Scientist: Which surface does this minibinder cover on its target, a YokE-like PH domain-containing protein from a viral metagenome?

The target sequence is MLTFVSLPLSELVQGTKYRIEENLYGVREIIFIGMFNGYQQHNEGKYLLWKKIFYFIKNGDEEVIIPKYIEETQMDILSPFGRKYFKLISSKEKIQNEMEIRAINLILQNIIGDKTFSY

The starting binder is SRARRRRQERRLRIMLSALQHMPSIDEETLDAIQMAAMGTLEDEDASDEALRLAHQILQLVAESMRAARQ

Computed backbone of the complex, before any changes:
Amino acid sequence: MLTFVSLPLSELVQGTKYRIEENLYGVREIIFIGMFNGYQQHNEGKYLLWKKIFYFIKNGDEEVIIPKYIEETQMDILSPFGRKYFKLISSKEKIQNEMEIRAINLILQNIIGDKTFSY
Amino acid sequence: SRARRRRQERRLRIMLSALQHMPSIDEETLDAIQMAAMGTLEDEDASDEALRLAHQILQLVAESMRAARQ
């Protein structure tokens, strides 16, 4: 599992991917993963620009996650939903590699019919 | 690195093919596939192709899990 490090809004860097979490009154959690693309000022307020966003909506402890994709979006810099920003940690290549290998091993075990097989 | 990205893409294609072609996949295997695909979406170094594959995988995993629990 990847470890996420929380950071303040002022530390967001343009061109970097982040995880963003919002909690809708404890009922619905929204998780976004995407690239920060700067700020945009409007008459009504200031907005964060995001590109290539995958997002998930969780209702309580539901296990099934169906990501949705948005090419570009804007987020009001002021969030009423307790928004948190987290760095993604690229140095976790070893952990990701292990998850990929485990998935492949289990697939092969099903095809071969041998739970002791290891790739 | 380029080699690591190609390897990740290849593994994701295997997972996608299994979801598309195997008549049934047990829950432990679906969970492992889901974890690997989710990790890919959160992987800073994942290629655009890997992200596309992971997205497709997660959609099929959700469909397979829903069918298995009916």

Colleague: Binder helices 1 and 2 flank a target helix bearing E100, I104 and I107, while helices 2 and 3 reach the strands carrying target I33 and F54. Every structure and outcome here is computed, with no lab measurement.

Scientist: Can I order the Q34E, H55S mutant without losing binding?

Colleague: No, predicted binding drops. In helix 3, H55 rests against target F54 and P67 and hydrogen-bonds to the P67 backbone. Serine reaches only F54, which may explain the loss. Position 34 stays peripheral.

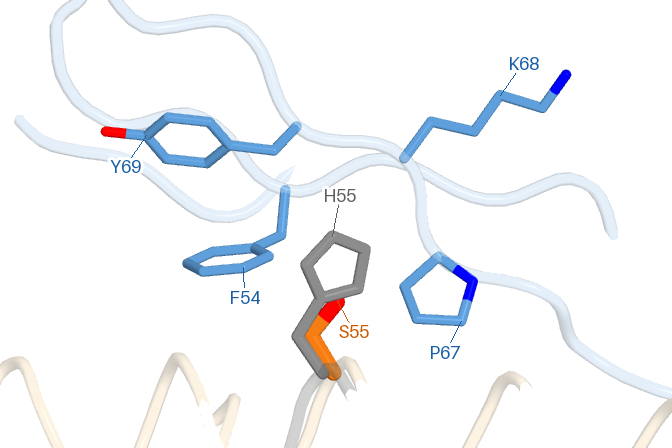
H55S near target F54 and P67, with the old side chain gray, the new orange and target residues blue. Throughout, dashed lines are the polar contacts of just the one model drawn; the text goes by what most predictions agree on, which may be fewer bonds.

Scientist: True or false: R7N with H55I would cost binding.

Colleague: True, as modelled. Position 7 in helix 1 has no lasting contact either way. Isoleucine touches target F54 and P67 but cannot make histidine's hydrogen bond. Both replacements lack that bond, suggesting it matters.

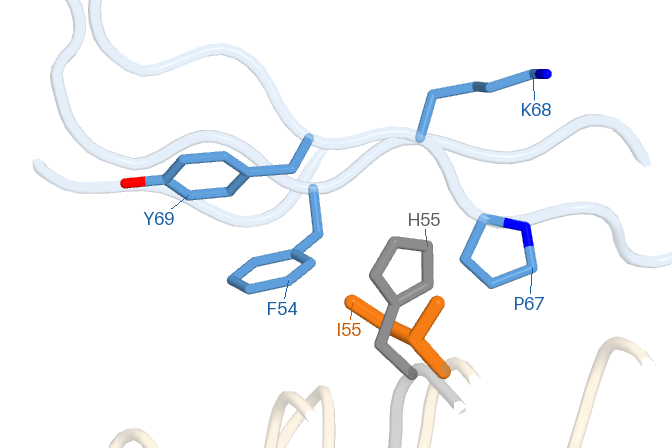
H55I beside target F54 and P67.

Scientist: Do R7Q, E27R and D48Y make a better binder?

Colleague: No, a worse one is predicted. Q7 only grazes target N97, and position 27 stays off the target. Tyrosine gives up helix 3's salt bridge from D48 to target K52, a plausible cause.

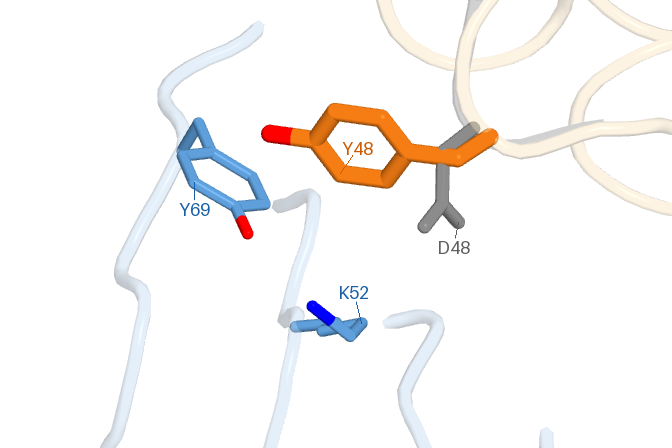
D48Y near target K52 and Y69.

Scientist: Should R7E with G39N be avoided?

Colleague: Not necessarily; the prediction is neutral. E7 brushes target Y119. N39 in helix 2 adds contact with target L2 and M99, but binder A36 loses its hold on target Q96 and M99, perhaps offsetting that. We keep the starting design.

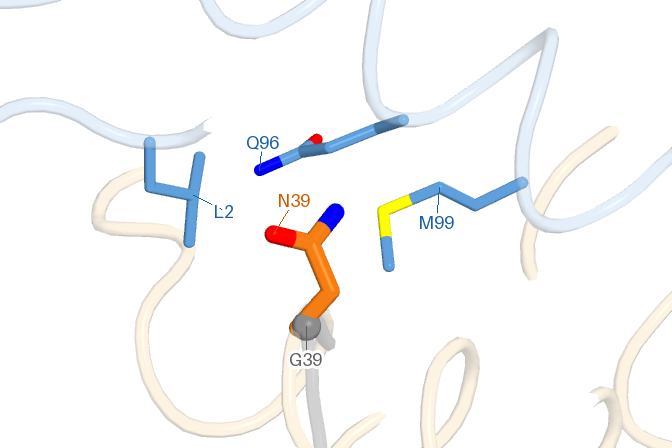
G39N among target L2, Q96 and M99.

Scientist: Is R7S with A67E safe to order?

Colleague: Yes, binding is expected to improve, and this becomes the working design. Neither position holds the target before or after, so their contacts don't explain it. Elsewhere, binder L41 gains a backbone hydrogen bond to target K17, and binder E44 pairs with target K87.

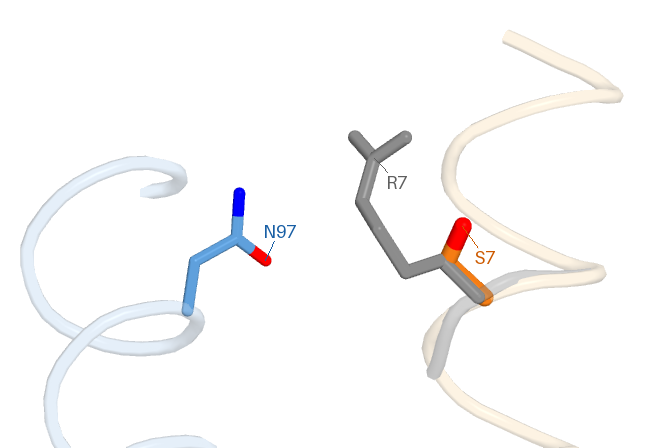
R7S near target N97.

Scientist: True or false: R11K, I14K and E28K would cost binding.

Colleague: True, the mutant is predicted to bind less well. K11 keeps arginine's salt bridge to target E100 but loses the hydrogen bond to N97. K14 puts a charge by hydrophobic target I104. In helix 2, E28K turns a salt bridge with target R102 into likely repulsion.

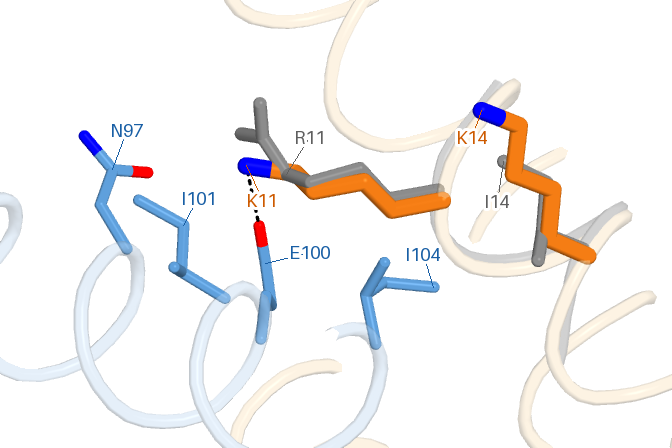
R11K and I14K near target N97, E100 and I104.

Scientist: Do E28K, E44K and A62W improve the binder?

Colleague: No, it models as worse. K28 again faces target R102, and K44 in the loop loses glutamate's salt bridge to target K87. W62 touches target I66, as alanine does. The charge reversals are the likelier culprits.

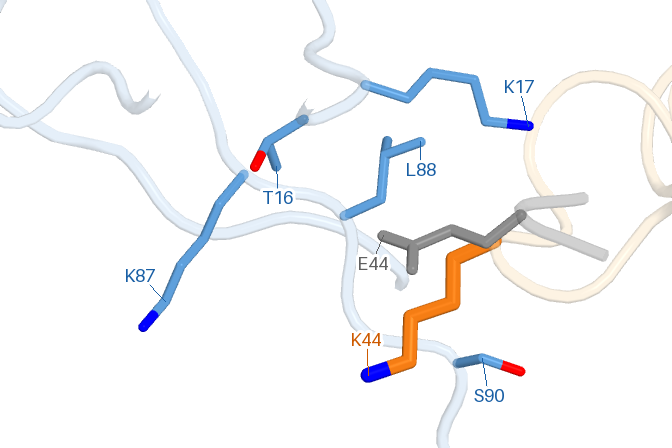
E44K near target K17, K87 and L88.

Scientist: Should I avoid D26Q with L51W?

Colleague: Yes, predicted binding falls sharply, and the binder cannot be placed reliably. Loop residue D26 normally pairs with target K115, and L51 in helix 3 lies against target F54. Lost charge or added bulk could be responsible.

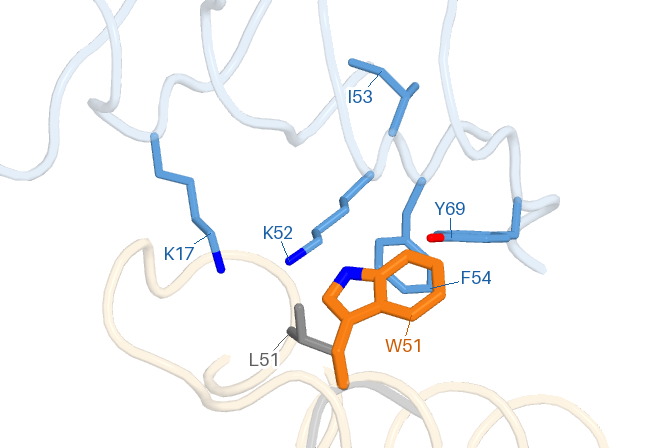
L51W laid onto the earlier design's pose, near target K52 and F54.

Scientist: Can I order S7R, D31E and E42Y without losing binding?

Colleague: Yes, a large gain is predicted, making this the working design. R7 only skims target N97, and position 31 stays clear. In helix 2, E42 touches target F4 and I33 and forms a salt bridge with R19. Tyrosine lies against those residues and L2, and hydrogen-bonds to R19. A ring with a polar tip seems well suited to this mixed patch, though the edit isn't tested alone.

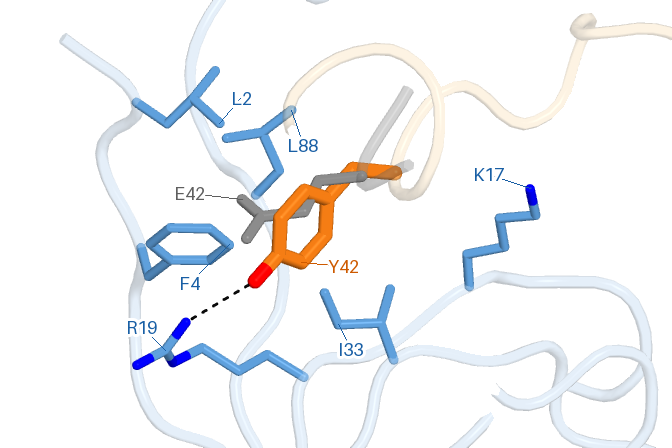
E42Y among target L2, F4, R19 and I33.

Scientist: True or false: L60Q, M65F and A68L would cost binding.

Colleague: False; predicted binding is retained. These helix 3 positions don't engage the target in either form. The working design stays.

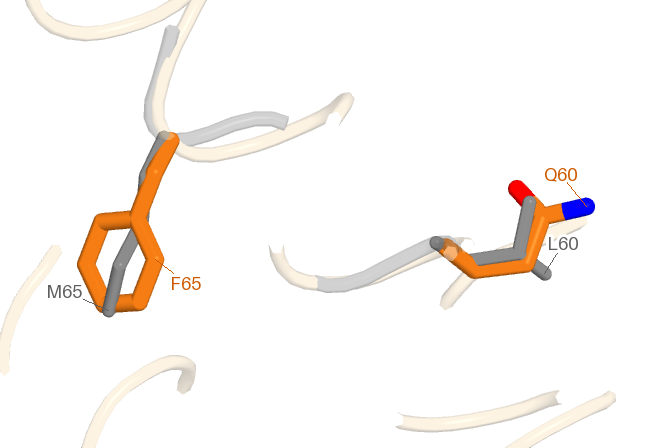
L60Q and M65F, with no target residue close enough to draw.

Scientist: Do T29F, Y42I and L58W make a better binder?

Colleague: No, a far worse one by prediction. F29 keeps threonine's contact with target L106 and I107 but loses its hydrogen bond to N110. I42 gives up target L2 and R19 while reaching K17, Y18 and L88. W58 adds target F56 to leucine's P67 contact. The added greasy contact apparently cannot make up for the lost polar ones.

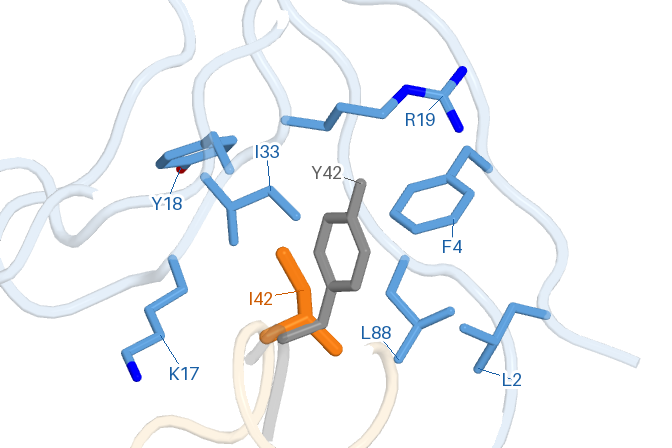
Y42I near target F4, R19 and I33.

Scientist: Should R7Y, Y42F and D43F be avoided?

Colleague: Yes, computed binding drops. Y7 makes no lasting contact. F42 keeps target F4, R19 and I33 but loses L2 and, lacking a hydroxyl, the R19 hydrogen bond. In the loop, F43 trades a backbone hydrogen bond to target K17 for contact with polar K92, E93 and Q96. Either phenylalanine could be at fault.

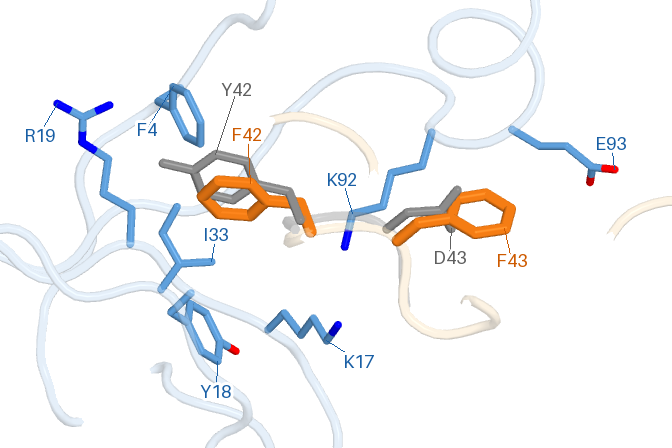
Y42F and D43F near target K17, R19 and K92.

Scientist: Can I safely order R11A, L41A and A50S?

Colleague: Yes, binding is expected to hold steady, so the working design stands. A11 keeps only a touch on target E100, losing the salt bridge and contacts with N97, I101 and I104. A41 retains leucine's contacts with target K17, I33 and F54, and position 50 has none. Binder L51 and A54 gain contacts, which may compensate.

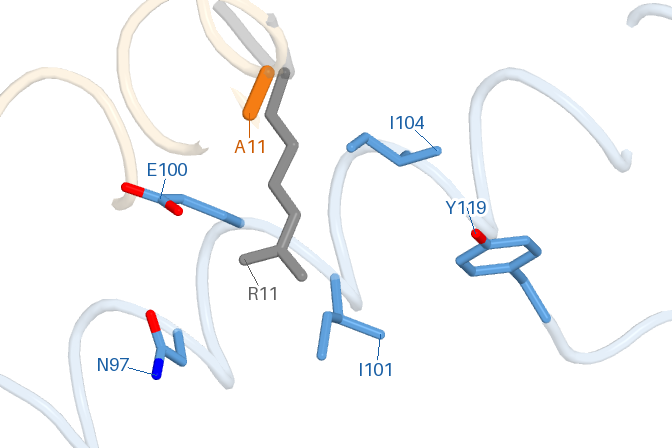
R11A near target N97, E100 and I104.

Scientist: True or false: A32G, D43P and L58M would cost binding.

Colleague: True, the predicted loss is large, and no trustworthy arrangement emerges. In the working design, A32 meets target A103, D43 bonds to target K17 through the backbone, and L58 meets target P67. Glycine may loosen helix 2, or proline may distort the loop.

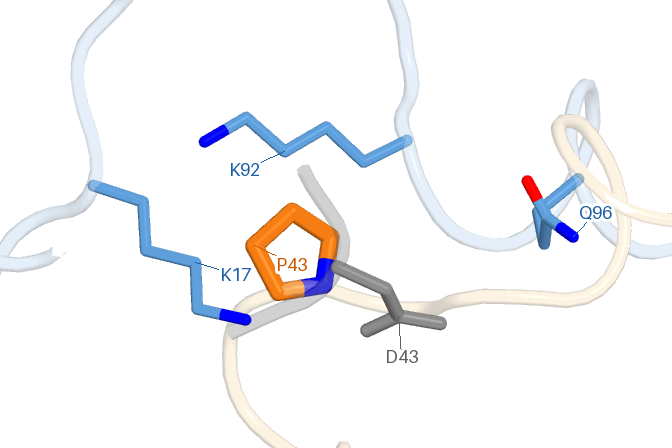
D43P laid onto the earlier design's pose, near target K17, K92 and Q96.

Scientist: Do T40K, L51F and A62W improve binding?

Colleague: No, it is predicted to weaken. K40 in helix 2 still bonds to target Q96 and adds a salt bridge to E100. F51 stays on target F54, while W62 shifts from target I66 to F56, V64 and P67. Binder Q8 and D43 lose hydrogen bonds, so the bulkier residues may disturb the fit.

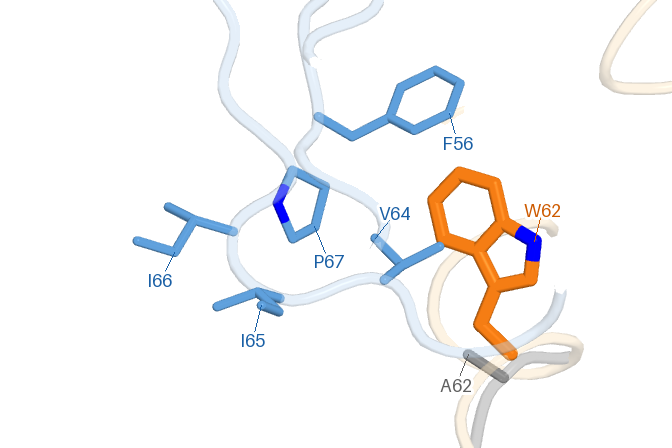
A62W near target F56, V64, I66 and P67.

Scientist: Should T40S with L60Q be avoided?

Colleague: Not necessarily; it models as neutral and isn't carried forward. Serine's hydroxyl preserves threonine's hydrogen bond to target Q96, and a backbone bond joins it. Position 60 stays off the target.

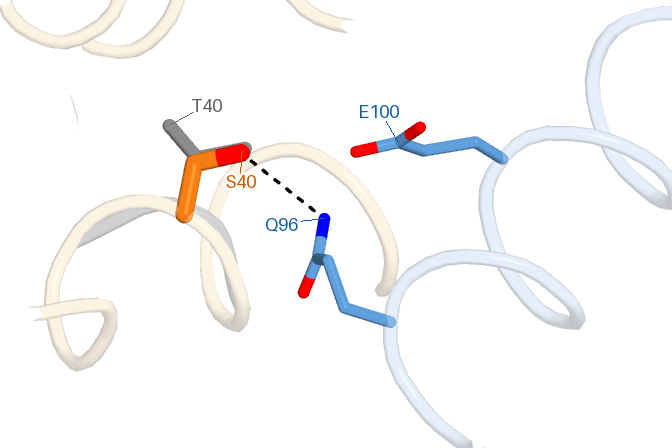
T40S near target Q96 and E100.

Scientist: Can I order T40S with A68L without losing binding?

Colleague: Yes, predicted binding is about level, so the working design stays. S40 bonds to target Q96 as before, and position 68 makes no contact. Threonine's methyl group appears dispensable.

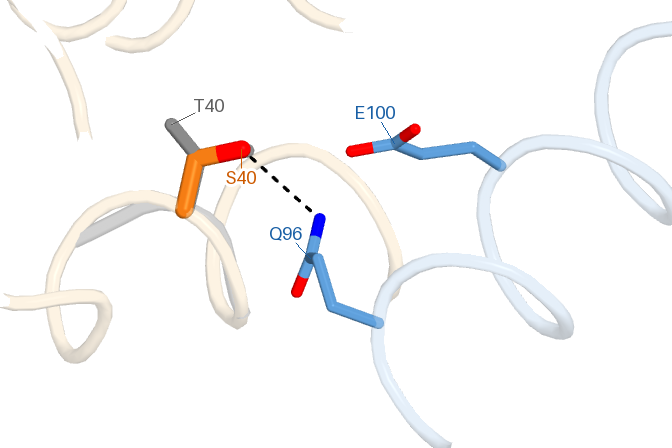
T40S beside target Q96 and E100.

Scientist: True or false: R11W, M15R and M22T would cost binding.

Colleague: False; binding is retained in the prediction, without a gain. W11 keeps only target I104. R15 gives up methionine's hydrophobic contacts along the target helix but takes over the E100 salt bridge, perhaps compensating. In the loop, T22 leaves target I111 and just brushes N110.

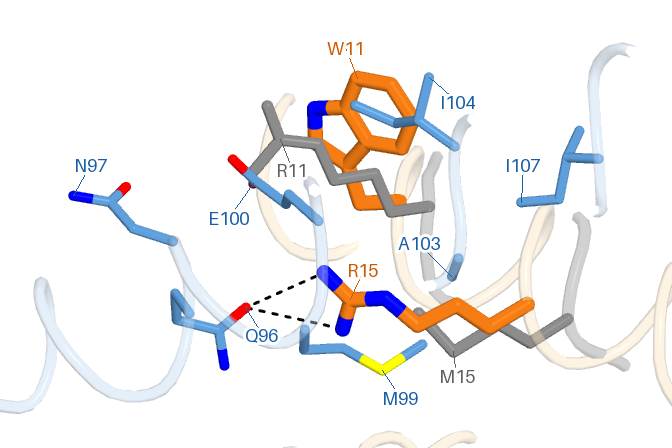
R11W and M15R near target E100, I104 and I107.

Scientist: Which design is best overall?

Colleague: The working design, with D31E, E42Y and A67E, and R7 restored. It is predicted to bind far better than the start.

Its sequence is SRARRRRQERRLRIMLSALQHMPSIDEETLEAIQMAAMGTLYDEDASDEALRLAHQILQLVAESMREARQ

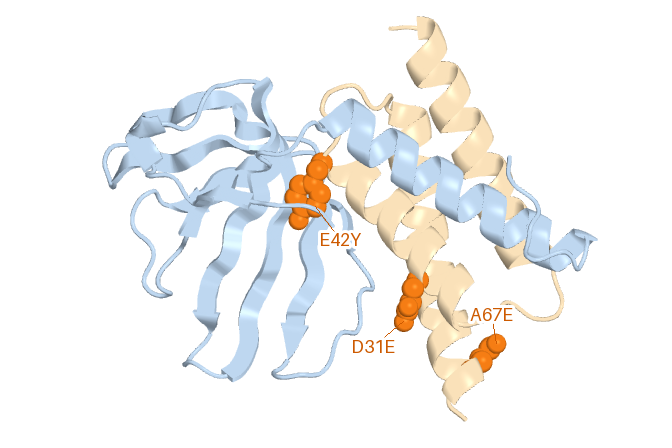
The final complex, target pale blue and binder pale orange, with side chains that differ from the start as orange spheres.

Scientist: So what does this target want from a binder?

Colleague: The predictions favor side chains that combine close fit with a polar bond: binder Y42 at target F4, I33 and R19, H55 at target F54 and P67, and T29 at target L106 and N110. They favor acids at binder 28, 44 and 48, facing basic target residues, and a small hydroxyl at 40 for target Q96. Hydrophobic binder residues such as I14, A18 and I33 cover target I104 and I107, while 11, 15 and 41 tolerate some change, as do noncontacting 60, 65 and 68.

They disfavor reversing those acids, removing the hydrogen bonds at 29, 42 and 55, placing large rings at 51, 58 or 62, and using glycine at 32 or proline at 43. These edits all come in combinations, so each position's share remains an inference.